# Antibody Fv variants against a DUF6194 domain-containing protein

The target was a DUF6194 domain-containing protein from Actinomycetes: MTMAEITGFVADLDGVLTVRPGPDDGSPEISWGDTYFFYAPDGAVPTATQPFATLVTKNHPGDELSRLDRPDTFRLNVGAGRDAFAAATGRAPREAVPDDDTTDPGAVDTLIAHPVYGSLGWLAVVDPGPRTERAVRELLRTAHHLARARHERRAHTAPSGVITDR

The starting Fv, with heavy (HC) and light (LC) chains each numbered sequentially: VH: EVQLVQSGAEVKKPGSSVKVSCKASGGTFKAYAISWVRQAPGQGLEWMGAIIPGDDATNYAQKFQGRVTITADESTSTAYMELSSLRSEDTAVYYCARGREFSLLLEYWGQGTLVTVSS VL: NFMLTQPHSVSESPGKTVTISCTRSSGSILLASVQWYQQRPGSAPTTVIYEANKRASGVPDRFSGSIDSSSNSASLTISGLKTEDEADYYCQSTEIGYFAFVFGGGTKLTVL

Folding the sequences together gives this model.
């Protein structure tokens, strides 16, 4: 799957806002070419929540094991929750990676724990292709469903501040 | 109303460990992330990590990776932060804070626990 | 991996207006949540502004937040300054897609 195909699939899901940093919006150059998918039915960029999925096109500081600086390489990252993570990896998000795990974080078309945020239940695929396309579509639908559910719960709960005169 | 009540102040030797508790009341414990934030004397706030009990998931700041362990006990609605291999630089007030479900906001704060590391 | 830079201290007279800046070193501040916390001596922090410009419940309307995308910064503005506003103020933000909470260094507000 190309980045354009993934973006089109996710954009057709209910209430999705797609954000793509670029040179004209004041964003830093390292973020250019990245894509962020939010559940935001009002069309405003959420400032209190993370995206439910991302496309990243280059290494970021502390997130370099997937070797994304290779030509035409990207990684899909998906927050599809504990159950999807366990089904994909055979472990809970906070469990240690087995000593005999030989998974290459840079292997293409391979469903992996996110190299940094696997402990949060995030999954990743570098350059999704025929082996992972079905799983990618299912994971994106799951992540979208969870993001929508979280958004609806928040709509009934406003944050409390303490009045400054305690 | 949500309240976070932390364990009392501790004095520790270098090289030892400390475990601070944070008991939450008023709300669903599983639904919220519990973060740990420390503040050295006269210094700013520093995020250490968080647990999401309902997802069985943790995240640690890179600076503390390998020294911090954050756990939760749902039956008592209590989160714990354990910091090992203590040094004098670890002298600080340690706060627990509850975020909204998967939120970037630390909405409710515990009263703080002073941990003093001295030889 | 980013930093939030705040002035170390600001001061102003009662009744005047003060603005505290928070500049993000990398990543767009428009794509990030920005919170402001007030901390009085000996107390835990409390939320005053969330999501860049929304006041937390019970916070007076003389507190406001804003974003300047051209300088990649957020600002906390306190008008009609009162002596009880004297406190430390922290901005906080995250890395989008990288779940890390980052605080600014804090600003001591003195009301003279």
């Amino acid at each position: 799957m190309t980045m354009a195909e993934i973006t089109g699939f996710v954009a057709d899901l209910d209430g999705v806002l797609t954000v793509r940093p670029g040179p004209d919006d004041g964003s830093p150059e390292i973020s250019w070419g990245d894509t962020y998918f939010f559940y935001a039915p009002d069309g405003a960029v959420p400032t209190a929540t993370q995206p439910f999925a991302t496309l990243v096109t280059k290494n970021h500081p502390g997130d370099e094991l997937s070797r994304l600086d290779r030509p035409d390489t990207f990684r899909l990252n998906v927050g599809a929750g504990r159950d999807a993570f366990a089904a994909a990896t055979g472990r809970a998000p906070r469990e240690a990676v087995p000593d005999d795990d030989t998974t290459d974080p840079g292997a293409v078309d391979t469903l992996i724990a996110h190299p940094v945020y696997g402990s949060l239940g995030w999954l990743a695929v570098v350059d999704p292709g025929p082996r992972t396309e079905r799983a990618v579509r299912e994971l994106l639908r799951t992540a979208h469903h969870l993001a929508r559910a979280r958004h609806e719960r928040r709509a009934h709960t406003a944050p409390s501040g303490v009045i400054t005169d305690r | 109303e949500v309240q976070l009540v932390q364990s009392g102040a501790e004095v520790k030797k270098p090289g030892s460990s400390v475990k601070v508790s944070c008991k939450a009341s008023g709300g669903t414990f599983k639904a919220y992330a519990i973060s740990w934030v420390r503040q050295a004397p006269g210094q700013g706030l520093e995020w250490m990590g968080a647990i999401i009990p309902g997802d069985d998931a943790t995240n640690y700041a890179q600076k503390f990776q390998g020294r911090v362990t954050i756990t939760a006990d749902e039956s008592t609605s209590t989160a714990y932060m354990e910091l090992s291999s203590l040094r004098s630089e670890d002298t600080a007030v340690y706060y627990c804070a509850r975020g909204r479900e998967f939120s970037l906001l630390l909405e409710y704060w515990g009263q703080g626990t002073l941990v003093t590391v001295s030889s | 991996n980013f930093m939030l830079t705040q002035p170390h201290s600001v001061s102003e007279s009662p009744g005047k207006t003060v603005t505290i800046s928070c500049t993000r070193s990398s990543g767009s501040i428009l794509l990030a949540s920005v919170q402001w916390y007030q901390q009085r001596p000996g107390s835990a922090p409390t939320t005053v502004i969330y999501e860049a410009n929304k006041r937390a419940s019970g916070v007076p309307d003389r507190f406001s937040g804003s974003i300047d995308s051209s300088s990649n910064s957020a600002s906390l503005t306190i008008s009609g300054l009162k002596t009880e506003d004297e406190a430390d103020y922290y901005c906080q933000s995250t890395e989008i897609g990288y779940f890390a909470f980052v605080f600014g260094g804090g600003t001591k507000l003195t009301v003279l």

All complexes were modeled, and the binding outcomes drawn from them are predictions rather than measurements.

## HC T58F

Replacing threonine with phenylalanine in CDR-H2 made the design far more likely to bind, by the model. HC T58 had hydrogen-bonded to target S119 through its backbone. Phenylalanine kept those bonds and added packing against target R94 and S119, suggesting that the broad ring covered surface a small side chain could not reach. Several LC contacts also shifted, with LC Y98 moving its hydrogen bond from target D63 to H114. This variant became the working design.

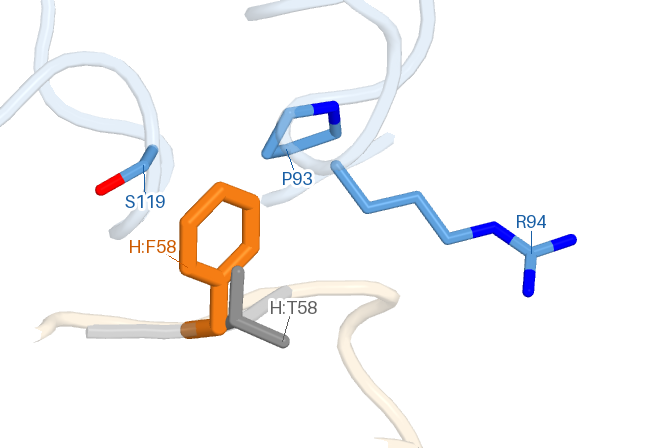
HC T58F beside target P93, R94 and S119, with the old side chain gray, the new one orange and target residues blue. Each close-up shows one of several predicted models, with close polar atoms joined by dashes; a bond that most other predictions lack is treated as absent in the text.

## HC L104P

With proline at this CDR-H3 position, the model judged binding more likely. Leucine had rested against target A48 and T49 and shared a backbone hydrogen bond with A48. Proline, which has no backbone NH, retained only the A48 packing, and salt bridges from HC D55 to target R150 and HC E101 to target R153 disappeared. These losses did not explain the gain, though proline may have restrained the loop in a suitable shape. The mutation was carried forward.

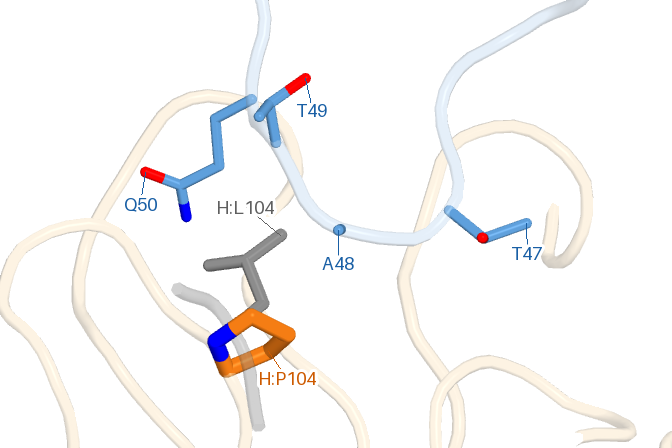
HC L104P with target T47, A48, T49 and Q50.

## HC R100Q

The CDR-H3 mutation HC R100Q gave a variant predicted to be less likely to bind than the working design. Arginine had only grazed target T157, and glutamine made similarly faint contact with target R154. Neighboring HC E101 even recovered its salt bridge to target R153, so the contacts offered no clear reason for the decline. Arginine stayed.

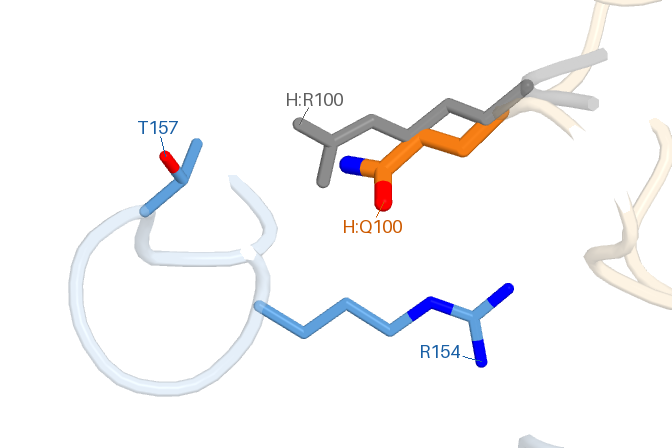
HC R100Q near target R154 and T157.

## HC A31N

Exchanging alanine for asparagine in CDR-H1 left the modeled likelihood of binding about the same. Neither residue made lasting contact with the target, so the added amide probably had no partner there. The mutation was not kept.

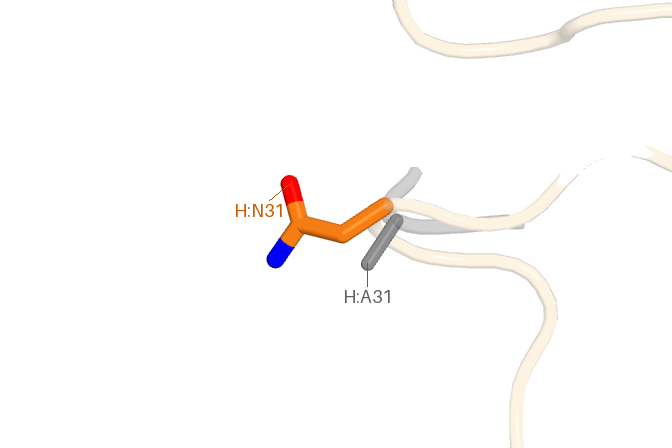
HC A31N, with no target residue close enough to be drawn.

## LC G27M

By the model, a variant with methionine in place of this CDR-L1 glycine was about as likely to bind as the working design. Glycine had brushed target I30 and S31, whereas methionine reached far enough to pack against target S31 and H60. Nearby, LC L31 lost contact with target P21, which may have offset the extra packing. Glycine was retained.

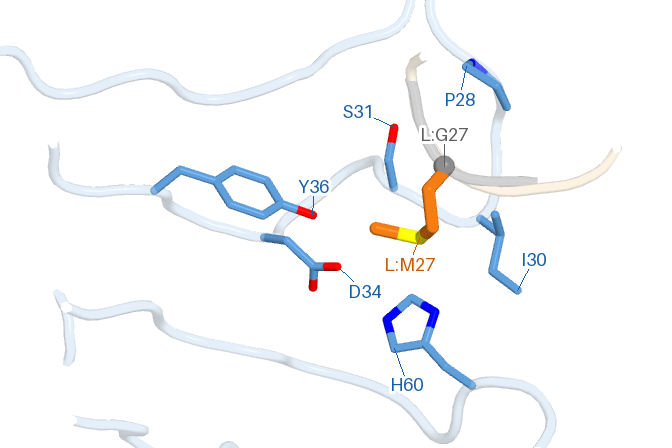
LC G27M among target P28, I30, S31, D34, Y36 and H60.

## LC Y98F

Removing the hydroxyl from this CDR-L3 tyrosine made binding less likely in the model. Phenylalanine preserved the packing against target H114, Y117 and W122, along with the backbone hydrogen bond to target Q50, but could not hydrogen-bond to H114. One interpretation was that a wholly nonpolar ring covered the histidine without offering it a polar partner. The working design kept tyrosine.

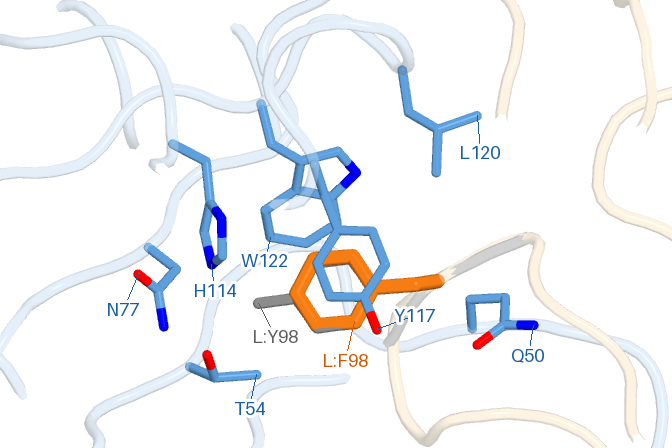
LC Y98F with target Q50, H114, Y117 and W122.

## HC A57L

Enlarging this CDR-H2 alanine to leucine produced a variant that was more likely to bind, according to the model. Alanine had packed only against target L120, while leucine also reached target R82 and P93. Its branched hydrocarbon probably suited a patch formed by leucine, proline and the aliphatic stem of arginine.

The surroundings adjusted too. The backbone of framework residue HC I70 hydrogen-bonded to target R94, and HC E101 engaged target R150 and R153, while HC G54 and D56 gave up polar contacts with target R82. HC A57L joined the working design.

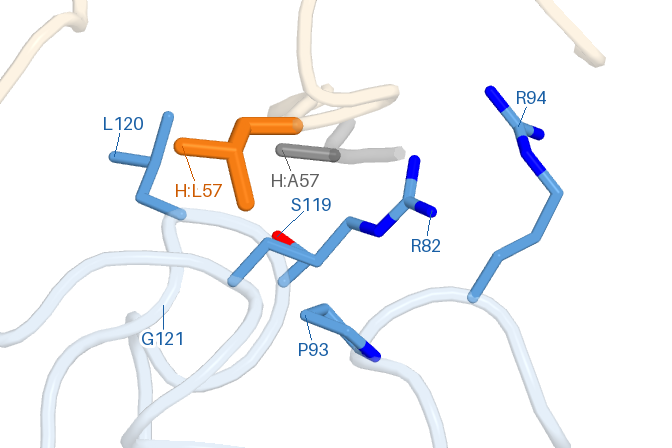
HC A57L among target R82, P93, R94 and L120.

## HC R100L

Leucine at HC position 100 made no appreciable difference to how likely the design was to bind in the model. In the current working design, arginine hydrogen-bonded to the backbone of target A158. Leucine lost that bond and only skimmed target R154, T157 and R166, while the LC gained contacts with target V162. A positive charge thus seemed dispensable here, leaving the earlier glutamine result unexplained. Leucine was not adopted.

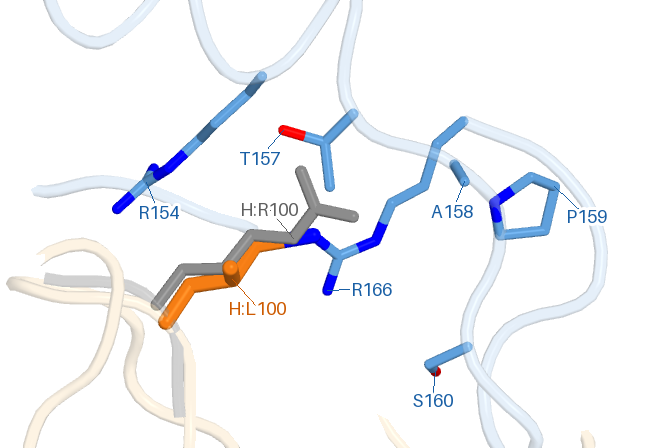
HC R100L near target R154, T157, A158 and R166.

## HC L57H

The model rated HC L57H less likely to bind than the working design. Histidine kept leucine's contacts with target R82, P93 and L120, added target G81 and G121, and hydrogen-bonded to the L120 backbone. Elsewhere, packing against target R150 and I163 was reduced. Burying a polar ring may have cost more than the added contacts returned, which, together with the alanine result, pointed to a preference for nonpolar bulk. Leucine remained.

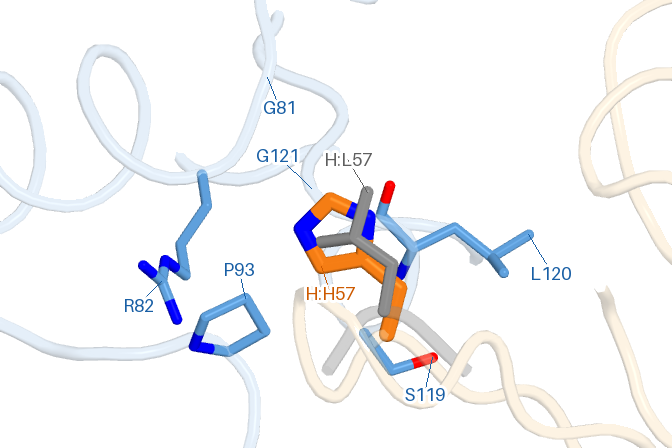
HC L57H with target G81, R82, P93, L120 and G121.

## LC Y98Q

When glutamine replaced LC Y98, the predicted chance of binding was essentially unchanged. Glutamine packed only against target Y117, giving up tyrosine's hydrogen bonds to target Q50 and H114 and its packing against H114 and W122. The contacts did not explain why this was tolerated when phenylalanine was not. Polarity may have mattered more than the ring, although the two variants came from different working designs. Tyrosine was kept.

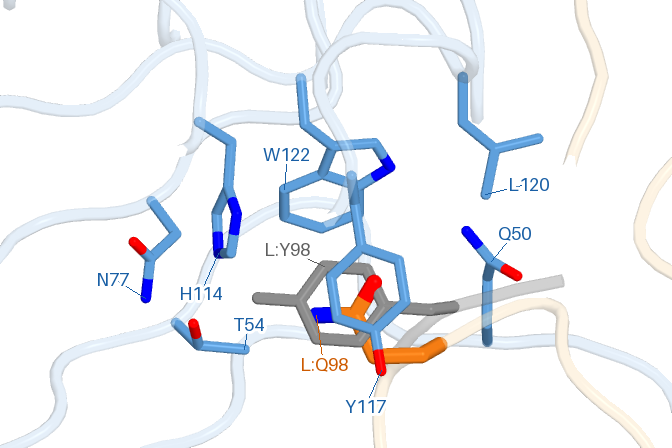
LC Y98Q beside target Q50, H114, Y117 and W122.

## HC F102Y

Adding a hydroxyl to this CDR-H3 phenylalanine left the design neither more nor less likely to bind, by the model. Both rings lay against target R150, and the hydroxyl formed no hydrogen bond with the target. The shared aromatic face presumably did the same job in each, and the mutation was set aside.

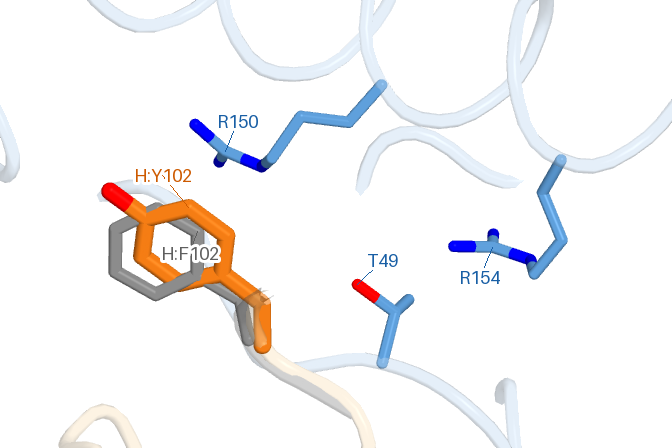
HC F102Y with target T49, R150 and R154.

## LC S57N

The CDR-L2 variant LC S57N came out about level with the working design in predicted likelihood of binding. Serine had lightly touched target V162 and I163. Asparagine hydrogen-bonded to the backbone of target G161 and V162 and packed against V162 and T164. These residues lay near the end of the target sequence, where flexibility may have limited the value of new contacts. Serine stayed in place.

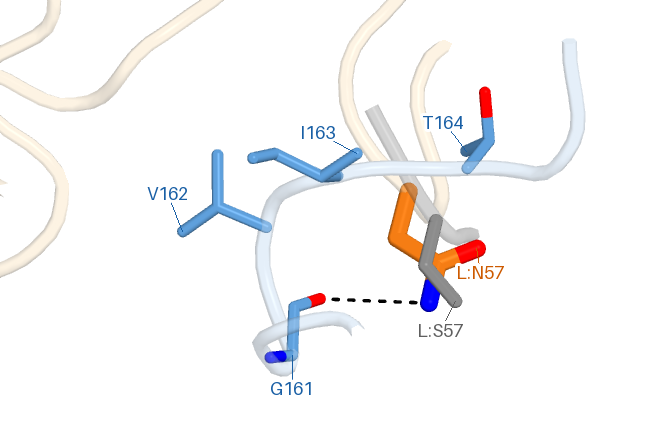
LC S57N alongside target G161, V162, I163 and T164.

## HC D56S

Binding became less likely, by the model, when serine replaced this CDR-H2 aspartate. Aspartate had packed against target R94 and formed a salt bridge with it. The shorter, neutral serine did neither and made only glancing contact with target R82 and P93. Losing a negative charge beside these arginines was the probable cause, and aspartate was retained.

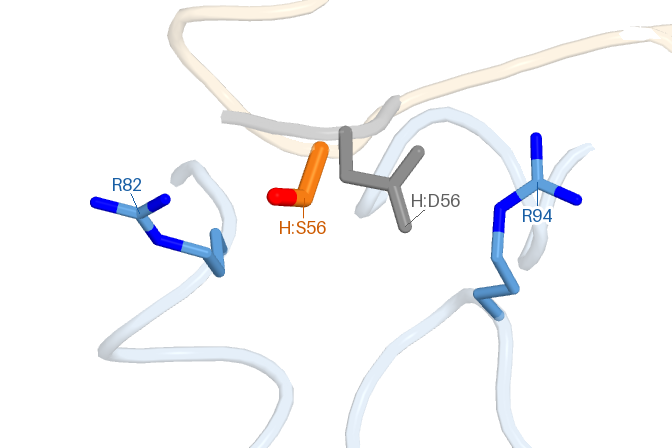
HC D56S with target R82 and R94.

## HC Y108L

With leucine replacing tyrosine at the end of CDR-H3, the model found binding about equally likely. Tyrosine had scarcely reached target S160, and leucine had no persistent target contact, so there was apparently little to lose. The working design was unchanged.

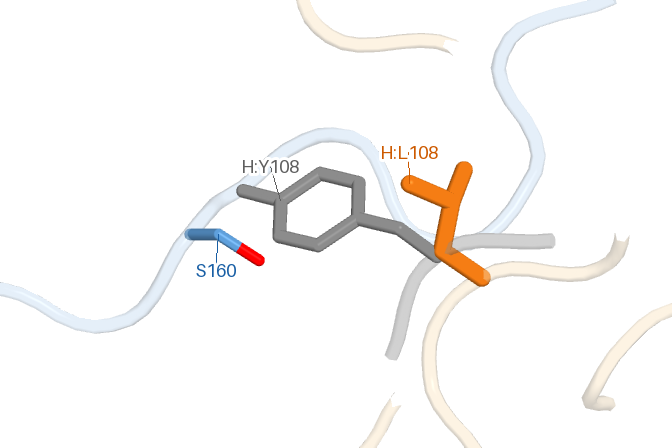
HC Y108L near target S160.

## HC F58A

Cutting HC F58 back to alanine yielded a variant less likely to bind in the model. The backbone hydrogen bonds to target S119 survived, as did contact with target R94, but the packing against S119 vanished. Neighboring HC D56 and L57 also lost packing against target R94 and R82, respectively, although HC Y60 gained a hydrogen bond to R94. Like the threonine comparison, this suggested that the ring supplied something backbone bonds alone could not. Phenylalanine stayed.

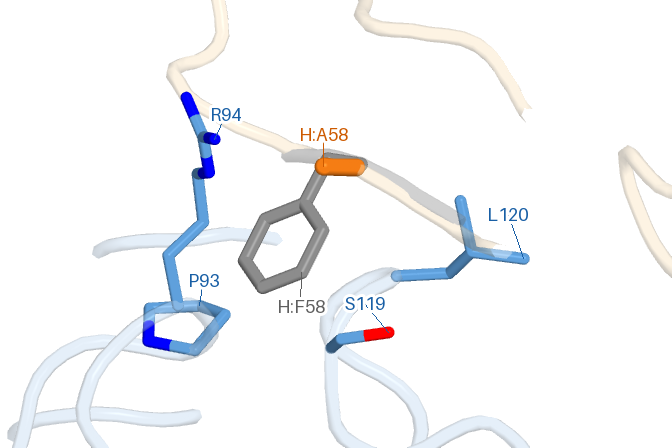
HC F58A beside target P93, R94, S119 and L120.

## The resulting design

The best design combined HC T58F, HC L104P and HC A57L. By the model, it was far more likely to bind than the start, and its interface was predicted with confidence.

Its sequence: VH: EVQLVQSGAEVKKPGSSVKVSCKASGGTFKAYAISWVRQAPGQGLEWMGAIIPGDDLFNYAQKFQGRVTITADESTSTAYMELSSLRSEDTAVYYCARGREFSPLLEYWGQGTLVTVSS VL: NFMLTQPHSVSESPGKTVTISCTRSSGSILLASVQWYQQRPGSAPTTVIYEANKRASGVPDRFSGSIDSSSNSASLTISGLKTEDEADYYCQSTEIGYFAFVFGGGTKLTVL

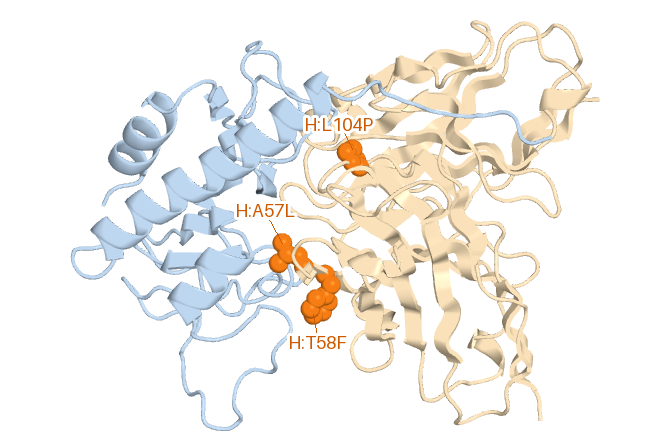
The whole final complex, with the target pale blue, the binder pale orange and side chains that differ from the start as orange spheres.

## What this target wants from a binder

The predictions most clearly favored a CDR-H2 fitted to target R82, P93, R94, S119 and L120: an acidic side chain at HC 56, a sizable aliphatic one at HC 57 and an aromatic ring at HC 58. In CDR-H3, they preferred proline to leucine at HC 104 beside target A48, and accepted phenylalanine or tyrosine at HC 102 against target R150. At LC 98, near target H114 and Y117, they favored a side chain with a polar tip, either tyrosine or glutamine.

The choices to avoid, by the model, were serine at HC 56, alanine or histidine at HC 57, small side chains at HC 58, glutamine at HC 100 and phenylalanine at LC 98. Extra contacts from LC 27 or LC 57 brought no predicted benefit.